How can a nanobody grip a surface that mixes hydrophobic side chains, acidic groups and the exposed backbone of a strand? Each calls for a different kind of partner, and polar groups that give up their water need hydrogen bonds in return. The site lies across a strand and a helix of a DUF2007 domain-containing protein from Bacteroidota.

Target sequence: MKFELLYSFDNYVSAHIALGRLQHEGIDCYLVDEHSATITPYLSNALGGIKLMVDQTRVEEAIALLAETAGE

Starting nanobody: EVQLVESGGGLVQPGGSLRLSCAASGRITNFAGEAWYRQAPGKGRELVAGIDIFGNALYADSVKGRFTISRDNAKNTLYLQMNSLRPEDTAVYYCAASRRGYSLGEGYNEDNFDYWGQGTLVTVSS

Here is the predicted structure of the unmutated complex.
Amino acid sequence: MKFELLYSFDNYVSAHIALGRLQHEGIDCYLVDEHSATITPYLSNALGGIKLMVDQTRVEEAIALLAETAGE
Amino acid sequence: EVQLVESGGGLVQPGGSLRLSCAASGRITNFAGEAWYRQAPGKGRELVAGIDIFGNALYADSVKGRFTISRDNAKNTLYLQMNSLRPEDTAVYYCAASRRGYSLGEGYNEDNFDYWGQGTLVTVSS
């Protein structure tokens, strides 16, 4: 099973909310925690922040689900 | 497989308004990050506005208060409402999309977008 980066968050609260929503719908996903979520002068290539990795076959479904619940 | 098509460009007088549209079609129409870029003659392409999967928006300082990015998920269409246009807004405007999203301001680097439209010309006559 291959995972793709779906979103890189700048805070743990938003990241865990998104993670829980995808998991509730049975989508395989996990977070990769980066140290500099609050201050990250090198984010463009290092992908600093908290990375939400999602099953590559379910990325479209995950995007649609998260977009439905925008602002949470 | 993915097609982004811009429309709504044209010639407008300073102070005027235009609304750009970017329709997505093909196999992938849901994107985690979307943006408008522009390229003035002889200059590099620059970010104008970005929107993330959650609807949060980011704007270049030069367009804040004048431009509004928005998205209609039902139509898979991205919009840029441009008000109070100035001659320096003259450029080819491109829509861009990525399957990956980032917190605003950190990941809206040109290299993070995989899909681009053909561009639509906006000319603000001085």

All structures and binding effects here are computed predictions, not measurements. Residues are numbered sequentially along each chain, without an antibody numbering scheme.

Initially, the binder's CDR1 loop meets the target helix at Glu60 and Ile63, CDR2 spans that helix and target Tyr7, and CDR3 follows the strand. Each variant is made from the working design, the best binder so far, and compared with it.

Q: What does Arg99Thr do in CDR3?

A: Predicted binding is weaker. Arg99 forms salt bridges with target Glu4 and Glu60 and rests against Val59. Threonine is short and uncharged, so losing those bridges may be the cost in this setting, but the variant cannot be placed reliably on the target.

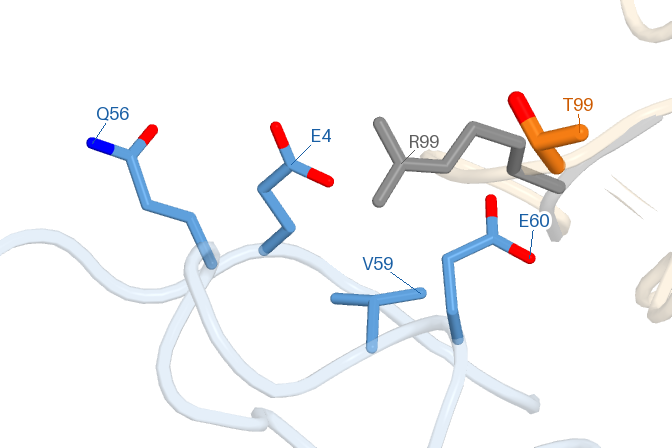
Arg99Thr overlaid on the earlier pose near target Glu4, Val59 and Glu60, with the old side chain gray, the new one orange and target residues blue. Here and below, any dashes link polar atoms that lie close in one sampled model; the description keeps to bonds found in a majority of the models.

Q: How do Ala32Leu and Phe54Met fare together?

A: The variant ranks worse. Ala32 in CDR1 touches target Ile63, while Phe54 in CDR2 lies against target Tyr7, Phe9 and Ala70. The new arrangement is uncertain; leucine may crowd the helix, or methionine may poorly replace a ring among aromatic neighbours.

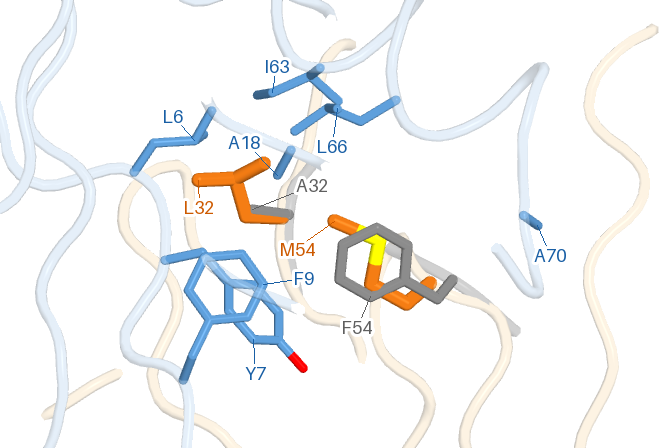
Ala32Leu and Phe54Met overlaid on the earlier pose, with target Tyr7, Phe9, Ile63 and Ala70.

Q: What about Arg99His?

A: It is predicted to be harmless, though no improvement, so arginine stays. Histidine gives up the salt bridges and only grazes target Leu6, Val59, Glu60 and Ile63. The bridges therefore seem dispensable, and their loss cannot fully explain the threonine result.

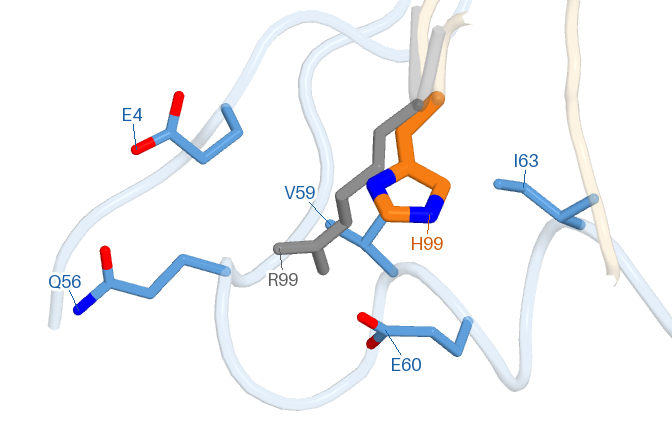
Arg99His beside target Glu4, Val59, Glu60 and Ile63.

Q: What follows from Ser103Phe with Glu106Gly, both in CDR3?

A: The predicted effect is negative. Ser103 hydrogen-bonds to the backbone of target Ser8 and Asp10, whereas Glu106 only brushes target Ser44. Phenylalanine lacks serine's hydroxyl and glycine loosens a loop, but without a dependable structure either explanation is tentative.

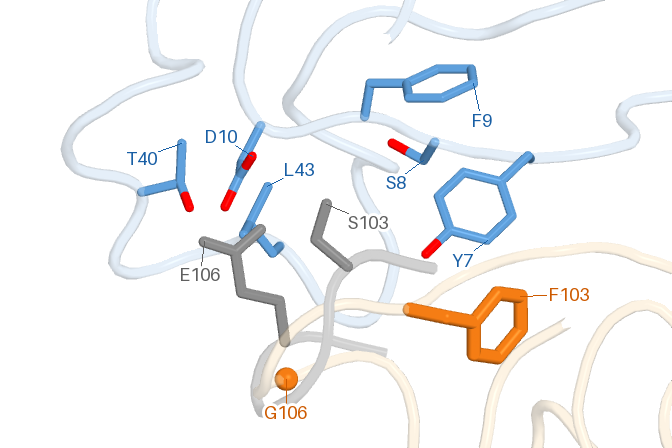
Ser103Phe and Glu106Gly overlaid on the earlier pose, with target Ser8, Phe9 and Asp10.

Q: And Arg100Tyr with Gly101Tyr?

A: This is expected to be a weaker binder. Arg100 leans on target Leu5, and Gly101 pairs its backbone with target Leu6 and Ser8. Bulky rings might disturb that close approach to the strand, although where they settle is unresolved.

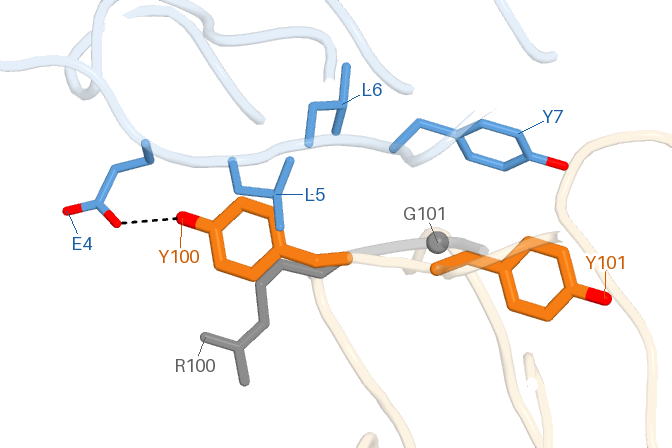
Arg100Tyr and Gly101Tyr beside target Leu5, Leu6 and Tyr7.

Q: How does CDR1 respond to Phe31Leu and Ala32Lys?

A: The pair is predicted to be harmful, with no clear binding geometry. Beforehand, Ala32 contacts target Ile63 and Phe31 scarcely reaches it. A long, charged lysine may suit that hydrophobic spot poorly, though the leucine could also contribute.

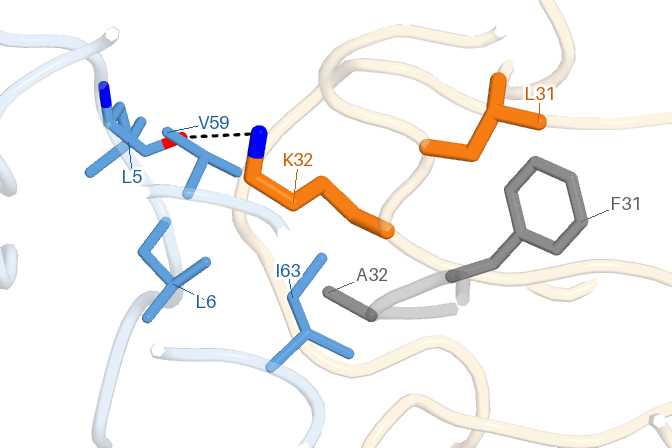
Phe31Leu and Ala32Lys near target Val59 and Ile63.

Q: What comes of Ile28Val with Ser103Thr?

A: Predicted binding is about the same, and neither is kept. In CDR1, valine makes less contact with target Glu60 than isoleucine does. Thr103 preserves backbone pairing with target Ser8 and a hydrogen bond to the backbone of Asp10, suggesting that another small hydroxyl side chain can serve here.

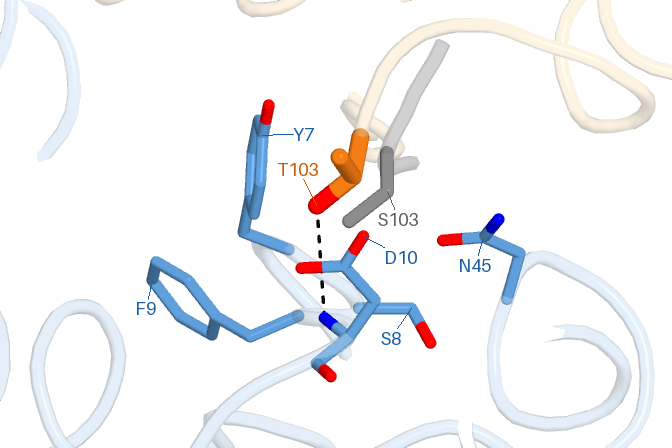
Ser103Thr beside target Tyr7, Ser8, Phe9 and Asp10.

Q: Where does Phe54Arg with Arg100Leu rank?

A: It ranks worse. The substitutions remove the ring that meets target Tyr7 and Phe9 and shorten the side chain next to target Leu5. Charge at the aromatic patch may be unfavourable, but the modelled complex is too uncertain to show this.

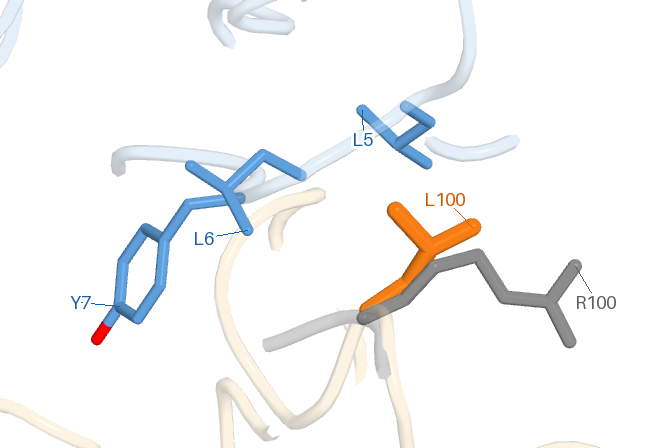
Arg100Leu overlaid on the earlier pose, with target Leu5, Leu6 and Tyr7.

Q: What does Phe31Ile do alone?

A: Its predicted effect is negative, and the binder's placement becomes unclear. Phe31 makes only glancing contact with target Ile63, so the contacts do not explain the result. The ring may instead support the shape of CDR1.

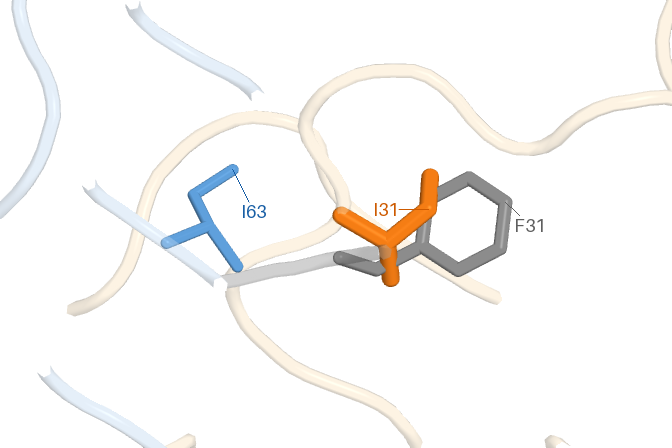
Phe31Ile near target Ile63.

Q: What about Ile53Val in CDR2?

A: Predicted binding is stronger, and this becomes the working design. Valine keeps isoleucine's contacts with target Tyr7, Ile63, Leu66 and Ala67, while binder Phe54 now reaches Leu66 too. Trimming one carbon may let the loop sit more snugly on this hydrophobic patch.

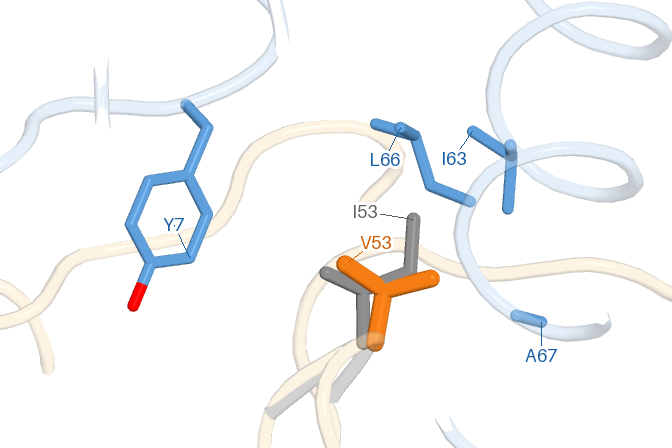
Ile53Val among target Tyr7, Ile63, Leu66 and Ala67.

Q: How do Arg100Leu and Ser103Tyr fare?

A: The variant ranks far worse and has no trustworthy bound structure. In the working design, Arg100 touches target Leu5, and Ser103 hydrogen-bonds to target Tyr7 and Ser8 while nestling against Phe9 and Asp10. Changing both may unsettle CDR3 along the strand.

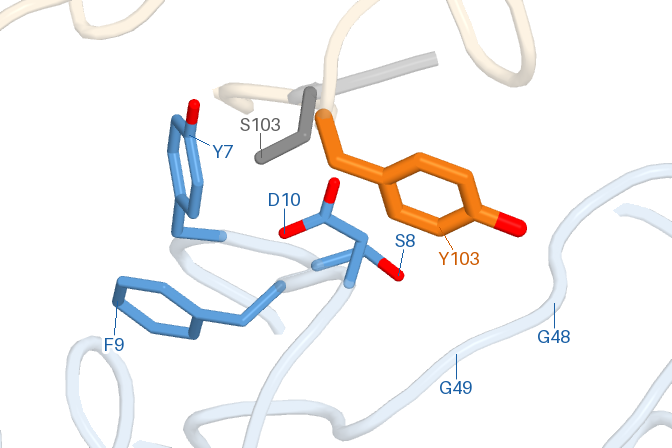
Ser103Tyr beside target Tyr7, Ser8, Phe9 and Asp10.

Q: What happens when Arg99Thr comes with Leu104Gly?

A: The pair is predicted to be helpful, and both are carried forward. Arg99, by now without its salt bridges, touches target Val59; threonine meets Ile63 instead. Gly104 gives up leucine's contact with target Asp10. Elsewhere, binder Thr29 gains a backbone hydrogen bond to target Glu60, and binder Tyr102 loses one to target Tyr7. Since Arg99Thr alone ranks worse in the starting design, its effect seems to depend on Gly104, Val53 or both.

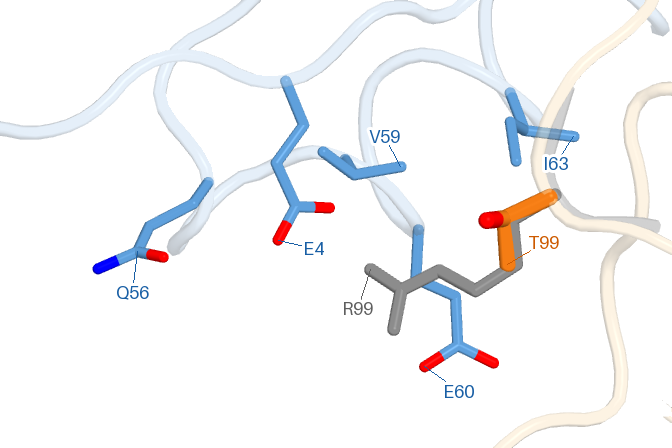
Arg99Thr beside target Val59, Glu60 and Ile63.

Q: What do Gly33Ala in CDR1 and Phe113Leu in CDR3 do?

A: Their predicted effect is positive, and both join the working design. Neither position holds a lasting target contact before or after, so they may act by reshaping the loops. Binder Thr29 adds a hydrogen bond to target Glu60, Asn30 reaches target Ala64, and Ser103 gains contact with target Phe9, while Ala32 leaves target Ile63.

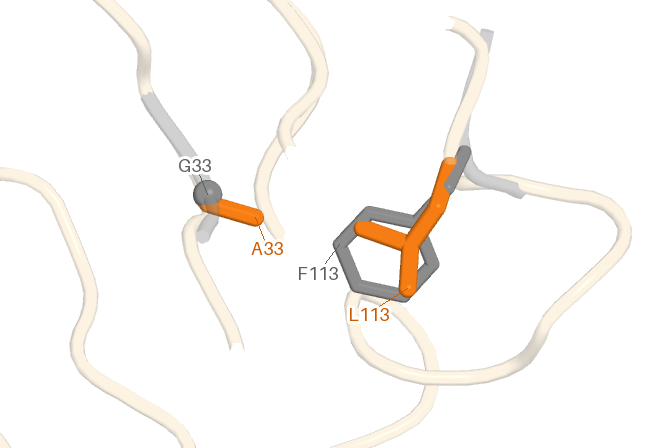
Gly33Ala and Phe113Leu, with no target residue close enough to be drawn.

Q: And Asn30Arg with Gly101Tyr?

A: Predicted binding is much weaker. Asn30 hydrogen-bonds to target Glu60 and fits against Ile63 and Ala64, while Gly101 pairs with the target strand. Larger side chains could disrupt both regions at once, though no reliable structure shows how.

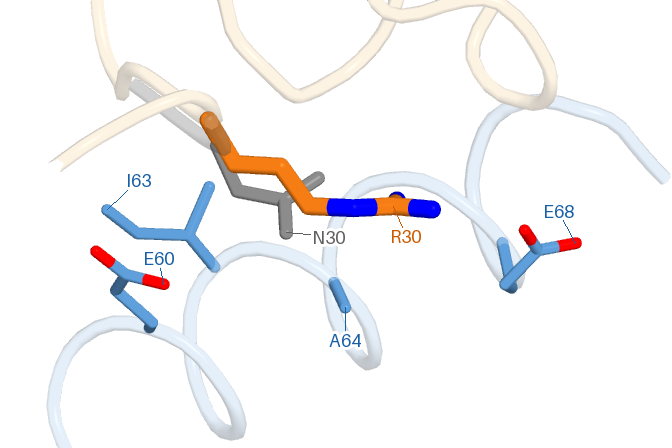
Asn30Arg near target Glu60, Ile63 and Ala64.

Q: How does Thr99Phe compare?

A: It ranks worse. Phenylalanine still touches target Ile63, and binder Ile28 gains contact with target Glu60, but binder Thr29 and Asn30 lose their hydrogen bonds to that glutamate. The ring may shift CDR1 out of position for those bonds.

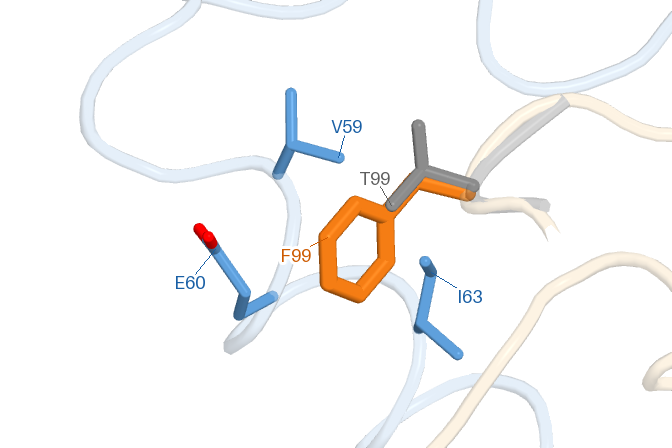
Thr99Phe beside target Val59, Glu60 and Ile63.

Q: What is the effect of Asp52Phe with Gly101Tyr?

A: This is expected to be a far weaker binder, with its position on the target unresolved. Asp52 in CDR2 hydrogen-bonds to target Tyr7, which a phenylalanine side chain cannot do. Tyrosine may also obstruct Gly101's pairing with target Leu6 and Ser8. Every variant carrying Gly101Tyr ranks worse, but none isolates it.

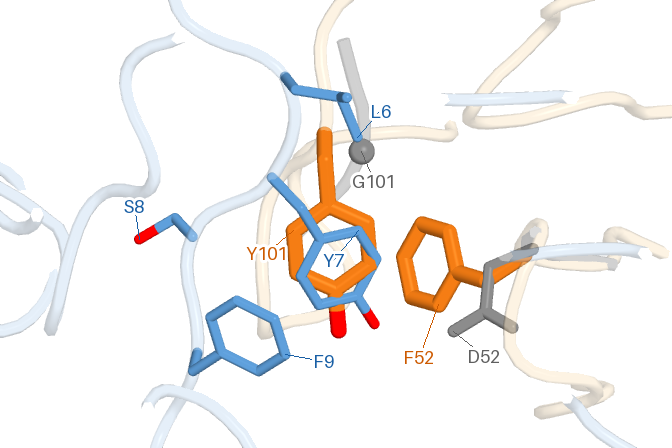
Asp52Phe and Gly101Tyr overlaid on the earlier pose, with target Leu6, Tyr7 and Ser8.

Q: What comes of Asn30Leu with Thr99His?

A: The combination is predicted to be harmful. Of asparagine's contacts, leucine keeps only target Ala64, and His99 meets target Val59 in place of Ile63. Both Asn30's and Thr29's hydrogen bonds to target Glu60 disappear, a plausible cost that either substitution could help cause.

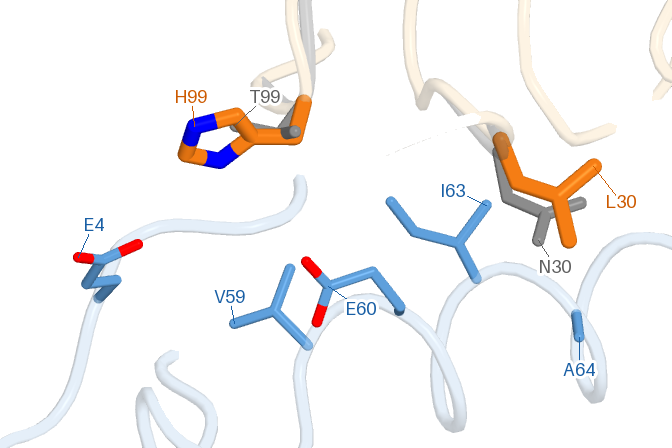
Asn30Leu and Thr99His near target Val59, Glu60, Ile63 and Ala64.

Q: How does Thr99His fare with Ser103Tyr?

A: Predicted binding is weaker. Histidine again trades target Ile63 for Val59. Tyr103 retains backbone pairing with target Ser8 and contact with Phe9 and Asp10, but loses serine's hydrogen bonds to Tyr7 and the Asp10 backbone. A ring can apparently fit here, perhaps at the expense of those polar contacts.

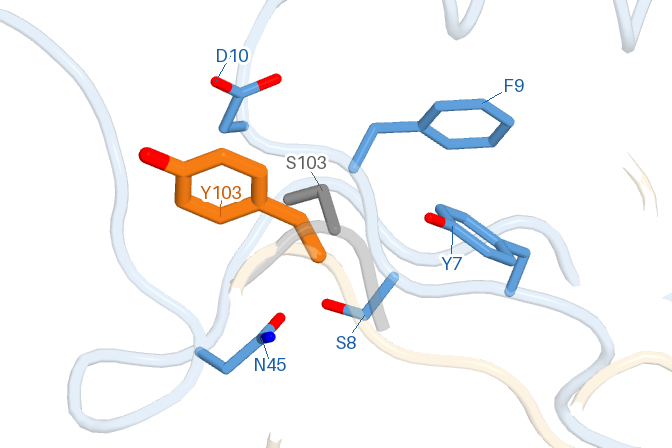
Ser103Tyr with target Tyr7, Ser8, Phe9 and Asp10.

The best design of the series carries Gly33Ala, Ile53Val, Arg99Thr, Leu104Gly and Phe113Leu. It ranks far better than the start, and its interface is predicted with confidence.

Final sequence: EVQLVESGGGLVQPGGSLRLSCAASGRITNFAAEAWYRQAPGKGRELVAGIDVFGNALYADSVKGRFTISRDNAKNTLYLQMNSLRPEDTAVYYCAASTRGYSGGEGYNEDNLDYWGQGTLVTVSS

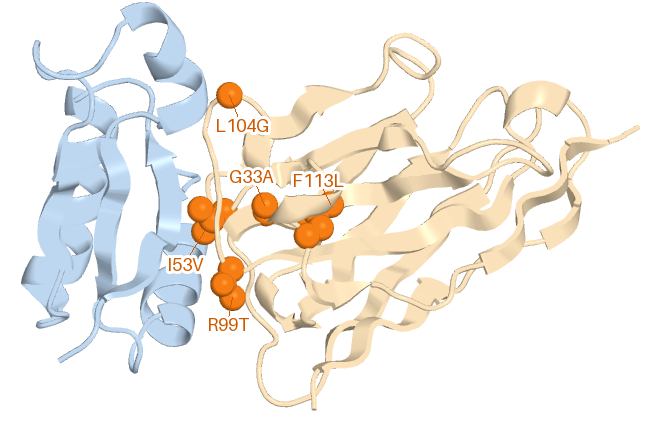
The whole final complex, with the target pale blue, the binder pale orange and side chains that differ from the start as orange spheres.

Along the target strand, the predictions favor a CDR3 that pairs backbone to backbone with Leu6 and Ser8. That suggests glycine at binder position 101 and a small hydroxyl side chain at 103, with Arg100 and Tyr102 covering target Leu5. At the hydrophobic patch around target Tyr7, Phe9, Ile63 and Leu66, they favor a compact valine at binder position 53 and phenylalanine at 54, with Asp52 hydrogen-bonding to Tyr7.

On the helix, they favor small polar partners for target Glu60, supplied by binder Thr29 and Asn30. Threonine at binder position 99 suits target Ile63 in the company of Val53 and Gly104. Binder residues with little direct contact also appear to matter, with Phe31 retained and Ala33 paired with Leu113.

The predictions argue against substitutions that cost the hydrogen bonds to target Glu60, including phenylalanine at binder position 99. They also discourage bulky side chains at binder positions 32, 101 and 103, although that evidence comes entirely from paired substitutions.